Q: The target is PTS sugar transporter subunit IIA from Selenomonadaceae: MKMIFVANEHLATALQESLAGYFDRPDTAAVDFCYPDHEAGTRRLAKILSEALDRNPAENFLILADTFGSTAYNETSLLLSRTGLSGRAVVVTGMNLPMAIKYYGLKDAVSLGYLHELQEDAAKESYAG

The starting binder is a nanobody, numbered sequentially along its chain: QVQLVESGGGLVQAGGSLKVSCAASGRDAIFLAMAWFRQAPGKEREFVSGIYISGRTEYADSVKGRFTISRDNTKNTVSLQMDSLKPEDTAVYYCAAGHKHPALLTRRKDYPYWGQGTQVTVSS

Co-folded model of the target and the binder:
């Protein structure tokens, strides 16, 4: 499946670059949603999704997002809904480098349904309050 | 609401060139697929050319090498440059668009949005 980082400003690119220290030429994409033109980010994400589907019409997507409710998260969620890809994507919020390393190592060995289960378990375990 | 508006049709002599353009407007104007279809009098609407937002294109065999499709994703505009025009290219040319990424660009059913068409007439 295709792994994509999305975040406000430059965090997505920074995390993508950091991952390259742990894997040789990791196959990922990054989309920075920069103020004031967030539509440019949405168009870049749409192009990335289309390019992935050109290579593999049955492609699934693992999307790591900065924060629940961020512009990047909201624009990504809306685009997935509009393009009919919501059932073929997992969006994981609160992204960090350990998470990126773990998911990049797993993404081609597991199903989309398994990633949904991991996402739910991680969210329960990250709750501190 | 999405609206597609074609422009650039007209009368041209055989062997000539013409460019038709289509502009998409509306809040939901990010389309993963856009295409041109045409309909000559007494014939069914047929695929001419299509393009994904990725830039990958398809052409009907009858127009390969003569027509070039392009798109401007920032303006949601698709254009068809038609060179070496023949009388059999005479038709109403329709712009079509869809939000989804279809497996084939050639199928009418994969495009929920259509323009009103622009007439292209190629004289002998």
């Amino acid at each position: 499946m295709k792994m994509i980082f999305v975040a406000n400003e430059h965090l997505a690119t920074a995390l993508q670059e950091s991952l390259a220290g742990y894997f040789d030429r990791p196959d990922t994409a990054a989309v920075d949603f920069c103020y004031p033109d967030h539509e440019a980010g949405t168009r870049r994400l749409a192009k990335i999704l289309s390019e992935a589907l050109d290579r593999n019409p049955a492609e699934n997507f693992l999307i790591l997002a900065d924060t629940f409710g961020s512009t990047a998260y909201n624009e990504t969620s809306l685009l997935l809904s509009r393009t009919g890809l919501s059932g073929r994507a997992v969006v994981v919020t609160g992204m960090n480098l350990p998470m990126a390393i773990k998911y990049y190592g797993l993404k081609d060995a597991v199903s989309l349904g398994y990633l949904h289960e991991l996402q739910e378990d991680a969210a329960k375990e990250s709750y501190a309050g | 609401q999405v609206q597609l508006v074609e422009s650039g049709g007209g009368l041209v002599q055989a062997g000539g060139s013409l460019k038709v353009s289509c502009a998409a407007s509306g809040r939901d104007a990010i389309f993963l697929a856009m295409a041109w279809f045409r309909q000559a009098p007494g014939k069914e609407r047929e695929f001419v050319s299509g393009i994904y937002i990725s830039g990958r294109t398809e052409y009907a065999d009858s127009v390969k090498g003569r027509f070039t499709i392009s798109r401007d994703n920032t303006k949601n505009t698709v254009s068809l440059q038609m060179d070496s025009l023949k009388p059999e290219d005479t038709a109403v040319y329709y712009c079509a668009a869809g939000h989804k990424h279809p497996a084939l660009l050639t199928r009418r059913k994969d495009y929920p949005y259509w323009g009103q068409g622009t007439q292209v007439t190629v004289s002998s």

A: All structures and binding effects here are computed estimates, untested by experiment.

Q: What does L32R, in the binder's CDR1, do to the predicted strength of the complex?

A: It weakens it greatly. The binder's L32 rests against target A46 and T83, whereas the arginine mutant has no reliable docking arrangement. A long, charged side chain probably suits this small, uncharged patch poorly. Leucine stays.

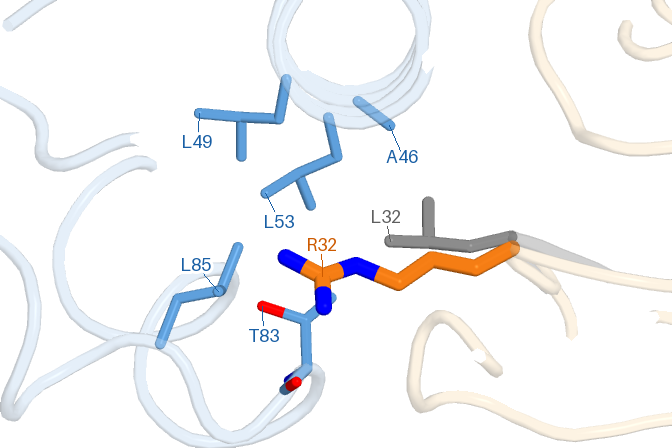
L32R is overlaid on the earlier design's pose near target A46 and T83, with the old side chain gray, the new one orange and target residues blue. Here and below, any dashes link polar atoms that lie close in one sampled model; the discussion ignores those that don't recur across predictions.

Q: Is the CDR3 mutant H99E a weaker or stronger partner for the target?

A: Weaker, the prediction suggests. The binder's H99 lies against target R82, but glutamate only grazes R82 and T83. The binder's D28 also loses its packing and salt bridge with R82, gaining a backbone hydrogen bond instead. An acid near arginine looks attractive, yet this one may disrupt an existing charge pair. Histidine is kept.

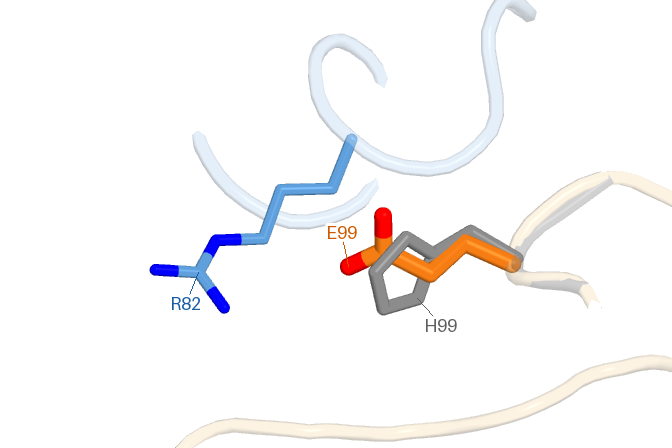
H99E is shown beside target R82.

Q: Would S54D, in CDR2, help or hurt the modeled interaction?

A: It would hurt badly. The binder's S54 touches target S50 and E51 and hydrogen-bonds to target D54. With aspartate, no convincing complex emerges. Extra bulk and a negative charge beside two target acids are plausible causes, and serine remains.

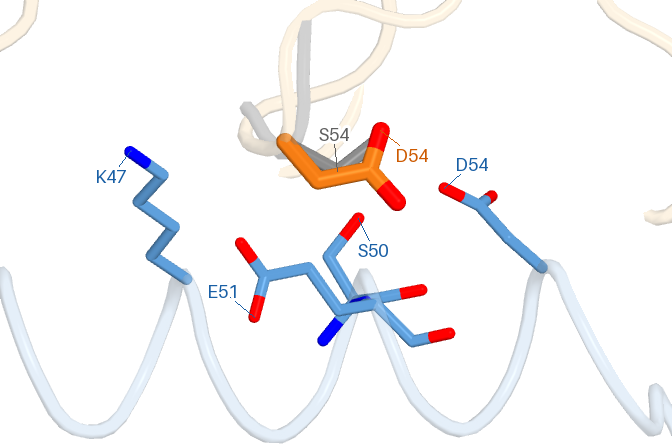
S54D is placed on the earlier design's pose near target S50, E51 and D54.

Q: Which word fits the expected binding of L32H: stronger or weaker?

A: Weaker, by a wide margin. Histidine keeps leucine's contacts with target A46 and T83 and even reaches S50, so lost contacts are not the explanation. Its polar, rigid ring may fit here less well than leucine's nonpolar branches. The mutation is dropped.

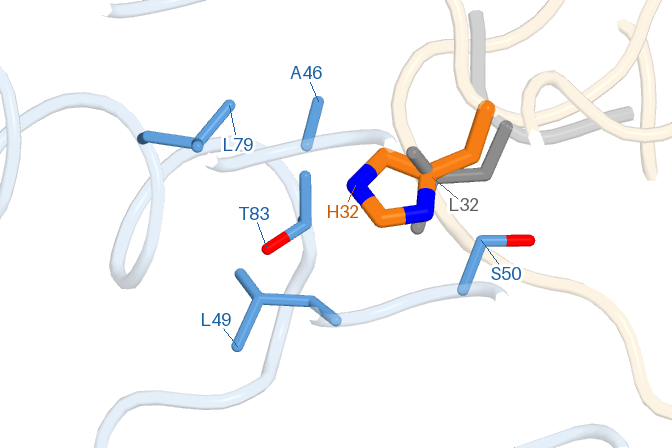
L32H appears with target A46, S50 and T83.

Q: Does I53T, in CDR2, strengthen the binder's hold on the target?

A: No, predicted binding stays roughly where it is. Isoleucine touches A46 on a target helix. Threonine touches both A46 and K47, and the binder's S54 gains a backbone hydrogen bond to target S50. These additions may just offset the loss of nonpolar surface. The starting sequence remains the working design.

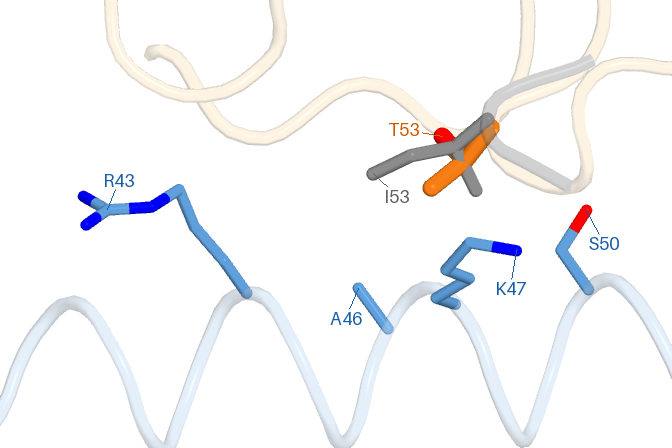
I53T is shown among target R43, A46, K47 and S50.

Q: Is I53V tolerated without loss of affinity?

A: No, predicted affinity falls. Valine is a carbon shorter than isoleucine and only brushes target A46, K47 and S50. The backbone hydrogen bond between binder S54 and target S50 appears again, but seemingly cannot compensate when position 53 sits so loosely on the helix. Valine is not adopted.

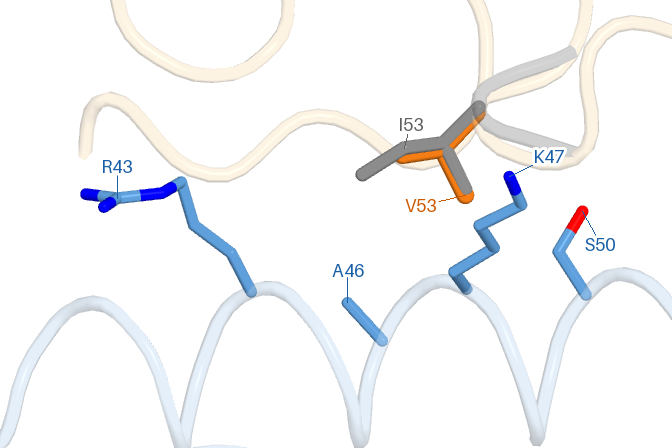
I53V appears beside target A46, K47 and S50.

Q: What does L104A, in CDR3, do to the strength of the complex?

A: It strengthens it, according to the prediction. Neither leucine nor alanine makes lasting contact with the target, so the contacts do not explain the gain. A smaller side chain might let the loop settle differently, but that is conjecture. L104A enters the working design.

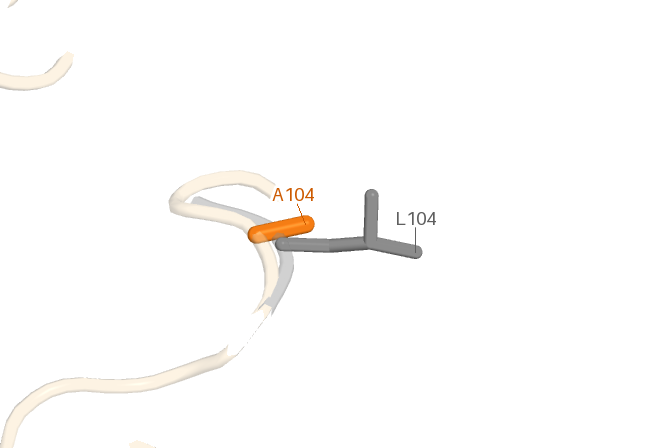
L104A is shown with no target residue near enough to draw.

Q: On that background, is the CDR3 mutant K100V a weaker or stronger partner?

A: Much weaker, as modeled. The binder's K100 leans on target T83, and with valine the binder cannot be placed with confidence. A short, branched residue may lack lysine's reach or alter the loop next to binder H101, which hydrogen-bonds to target S50 and D54. Lysine stays.

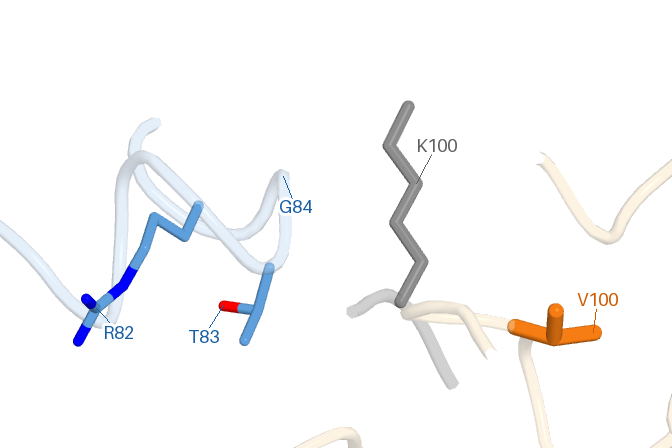
K100V is overlaid on the earlier design's pose near target R82, T83 and G84.

Q: Would I53F help or hurt the interaction with the target?

A: It is predicted to help. Where isoleucine meets only target A46, phenylalanine spreads across R43, A46 and K47. Its broad ring probably suits the surface formed by alanine and the hydrocarbon stems of arginine and lysine.

Other binder residues adjust too. S54 gains the backbone hydrogen bond to target S50, I30 trades target T42 for L79, and L32 loses touch with target A46. The working design now carries I53F and L104A.

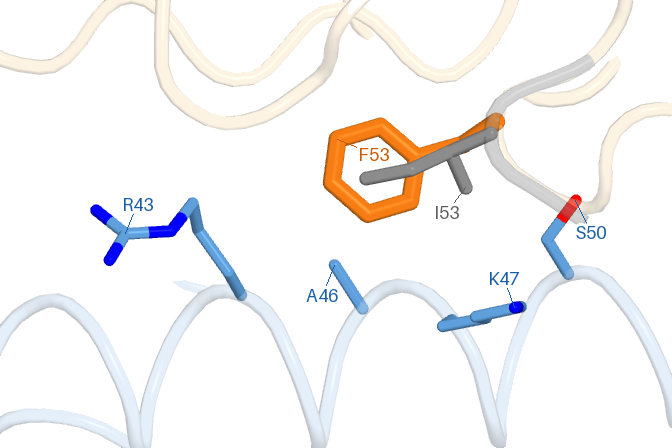
I53F is shown with target R43, A46, K47 and S50.

Q: Stronger or weaker: which describes the binding of S54T?

A: Weaker, by the computed estimate. Threonine preserves serine's contacts with target S50 and E51 and its hydrogen bond to target D54, but the backbone hydrogen bond to S50 disappears. The added methyl group may nudge CDR2 out of position, so a hydroxyl alone seems insufficient. Serine is retained.

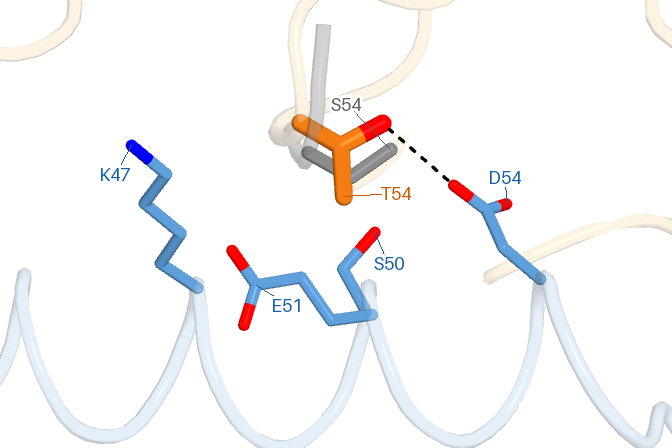
S54T appears near target S50, E51 and D54.

Q: Does L32Y strengthen how the binder holds onto the target?

A: No, predicted binding gets far weaker. In the working design, leucine touches target T83. Tyrosine keeps that contact, reaches target A46 and hydrogen-bonds to its backbone, but binder H101 loses its hydrogen bond to target S50. Accommodating the large ring may disturb the neighboring interface. Leucine stays.

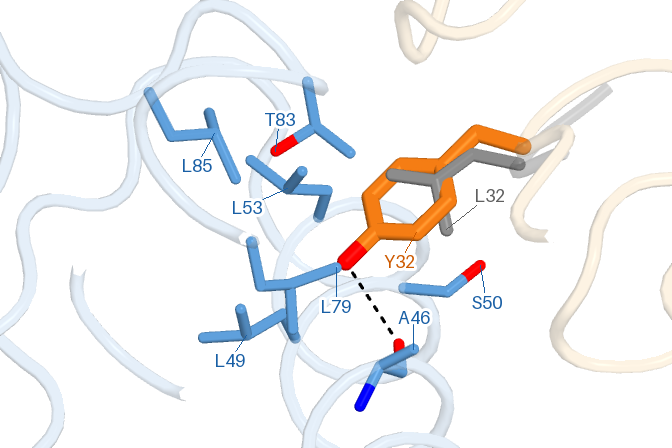
L32Y is shown among target A46, S50 and T83.

Q: Is A104S tolerated without loss of affinity?

A: Yes, expected affinity is essentially unchanged. Like alanine, serine has no consistent target contact from this CDR3 position. Both are small, which may matter more here than polarity. With nothing clearly gained, the working design keeps alanine.

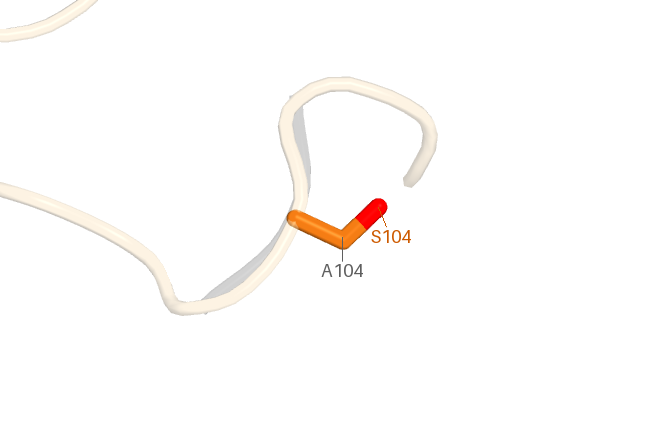
A104S appears with no target residue close enough to include.

Q: What does S54R do to the modeled strength of the complex?

A: It weakens it sharply. Arginine retains the contacts with target S50 and E51 and the backbone hydrogen bond to S50, and replaces serine's hydrogen bond to target D54 with packing and a salt bridge. Binder H99 also gains contact with target R82. These favorable-looking contacts do not explain the loss, though confining such a long side chain where serine fits could be costly. The mutation is discarded.

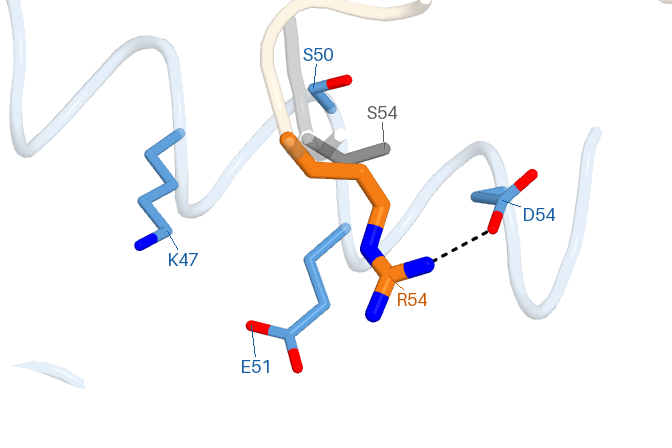
S54R is shown beside target S50, E51 and D54.

Q: Is the CDR2 mutant R56K a weaker or stronger partner for the target?

A: Apparently neither, going by the prediction. The binder's R56 lies against target D54 and forms a salt bridge with it. Lysine keeps the contact without the bridge, suggesting that this exact pairing is dispensable, at least while a positive charge stays nearby. Arginine is carried forward.

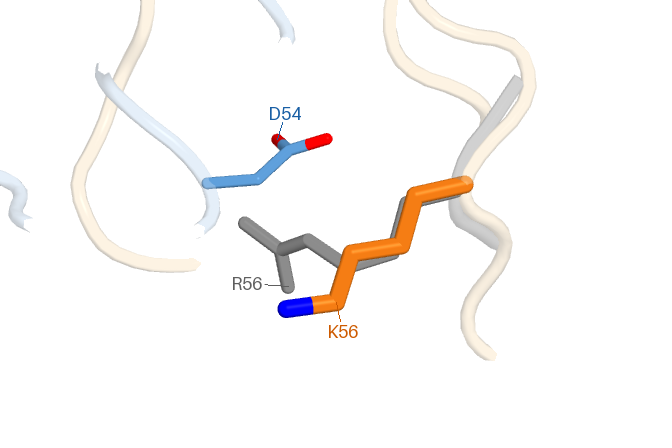
R56K appears next to target D54.

Q: Would F53W help or hurt the predicted interaction?

A: Neither, really. Tryptophan covers target R43, A46 and K47 as phenylalanine does, and adds a hydrogen bond to the backbone of R43. Either ring seems to supply the useful packing, and the new bond may merely replace one with water. Phenylalanine stays in the working design.

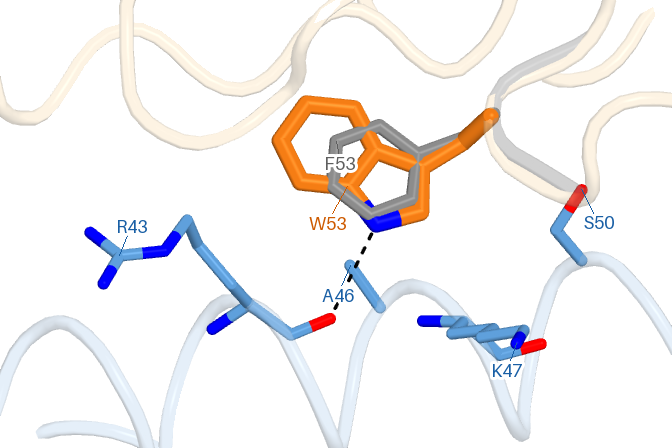
F53W is shown with target R43, A46 and K47.

Q: And which word fits the binding of F53L: stronger or weaker?

A: Weaker, with a large predicted drop. Leucine still touches target A46 and K47 but lacks phenylalanine's contact with R43. Binder L32 regains target A46 and binder H99 meets target R82, without making up the difference. Being nonpolar seems insufficient here without a ring's reach and flat face. Phenylalanine is kept.

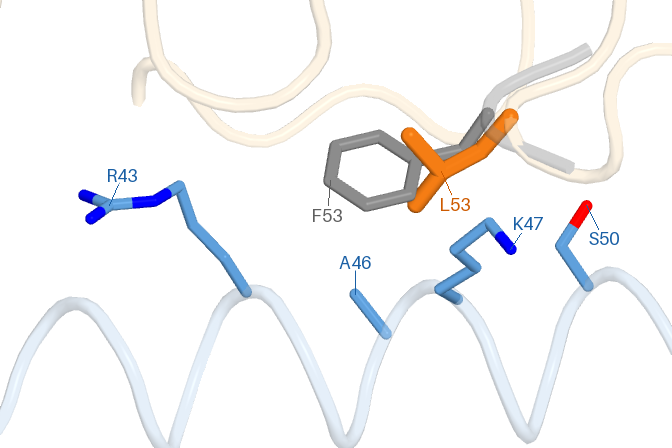
F53L appears among target R43, A46, K47 and S50.

Q: Does S54I strengthen the binder's grip on the target?

A: No, modeled binding gets weaker. Isoleucine touches target S50, E51 and D54, and binder H101 gains packing against that same aspartate. However, serine's hydrogen bond to target D54 and the backbone bond to S50 are both gone. Nonpolar bulk is probably a poor exchange on this polar stretch of helix, and serine remains.

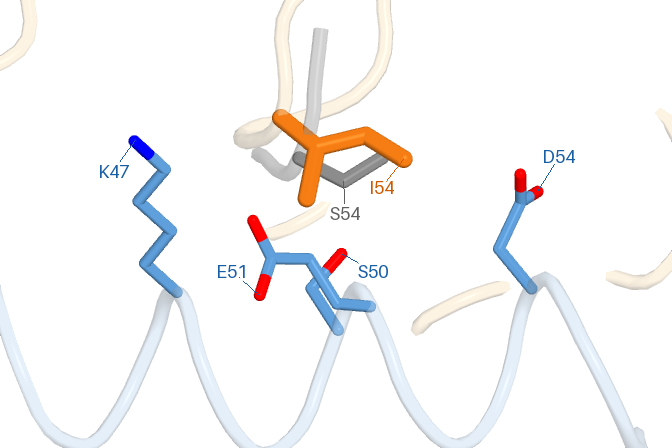
S54I is shown near target S50, E51 and D54.

Q: Is Y52E, in CDR2, tolerated without loss of affinity?

A: No, predicted affinity falls steeply. The binder's Y52 only skims target S50 and D54, yet the glutamate mutant has no dependable bound arrangement. The new charge may repel target D54, or the tyrosine ring may be needed to support the loop. Tyrosine stays.

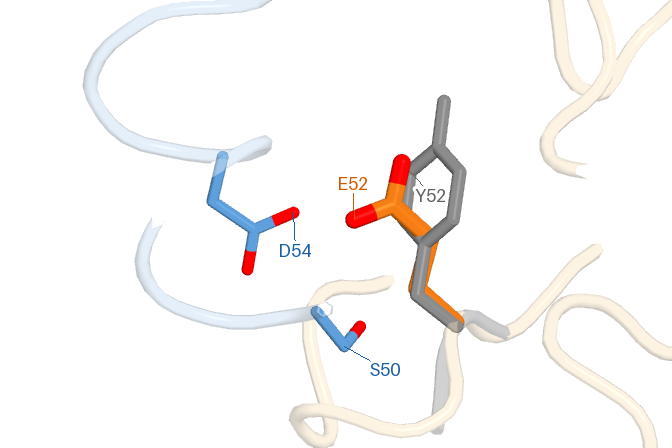
Y52E is placed on the earlier design's pose beside target S50 and D54.

Q: Which design comes out best overall?

A: The nanobody carrying I53F and L104A, which has a confidently modeled interface and is predicted to bind far better than the starting binder.

Its sequence is: QVQLVESGGGLVQAGGSLKVSCAASGRDAIFLAMAWFRQAPGKEREFVSGIYFSGRTEYADSVKGRFTISRDNTKNTVSLQMDSLKPEDTAVYYCAAGHKHPAALTRRKDYPYWGQGTQVTVSS

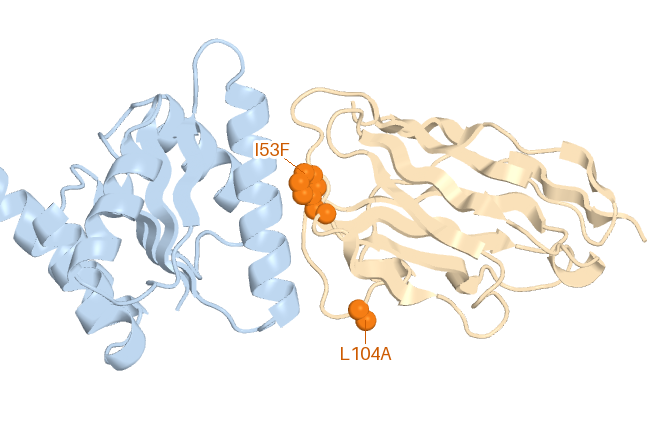
The whole final complex shows the target in pale blue and the binder in pale orange, with the I53F and L104A side chains as orange spheres.

Q: What does this target want from a binder?

A: The predictions favor an aromatic ring at binder position 53, either phenylalanine or tryptophan, lying across target R43, A46 and K47. Next to it they favor a small serine at 54, which joins binder H101 in hydrogen-bonding to target S50 and D54. Arginine and lysine serve about equally at binder position 56, against target D54.

On the target's other contacted helix, binder D28 pairs with R82, binder I30 meets L79, and binder L32 meets T83. Leucine is strongly preferred at 32 over the more polar, bulkier replacements tried. The roles of binder D28, I30 and H101 rest on modeled contacts alone, since none is mutated. Away from the interface, a small residue is favored at binder position 104.

In the binder, the predictions argue against acids at 52, 54 and 99, larger side chains at 54, valine or leucine at 53, and valine at 100. An added hydrogen bond or salt bridge does not by itself improve predicted binding; the side chain that makes it apparently also has to fit its site.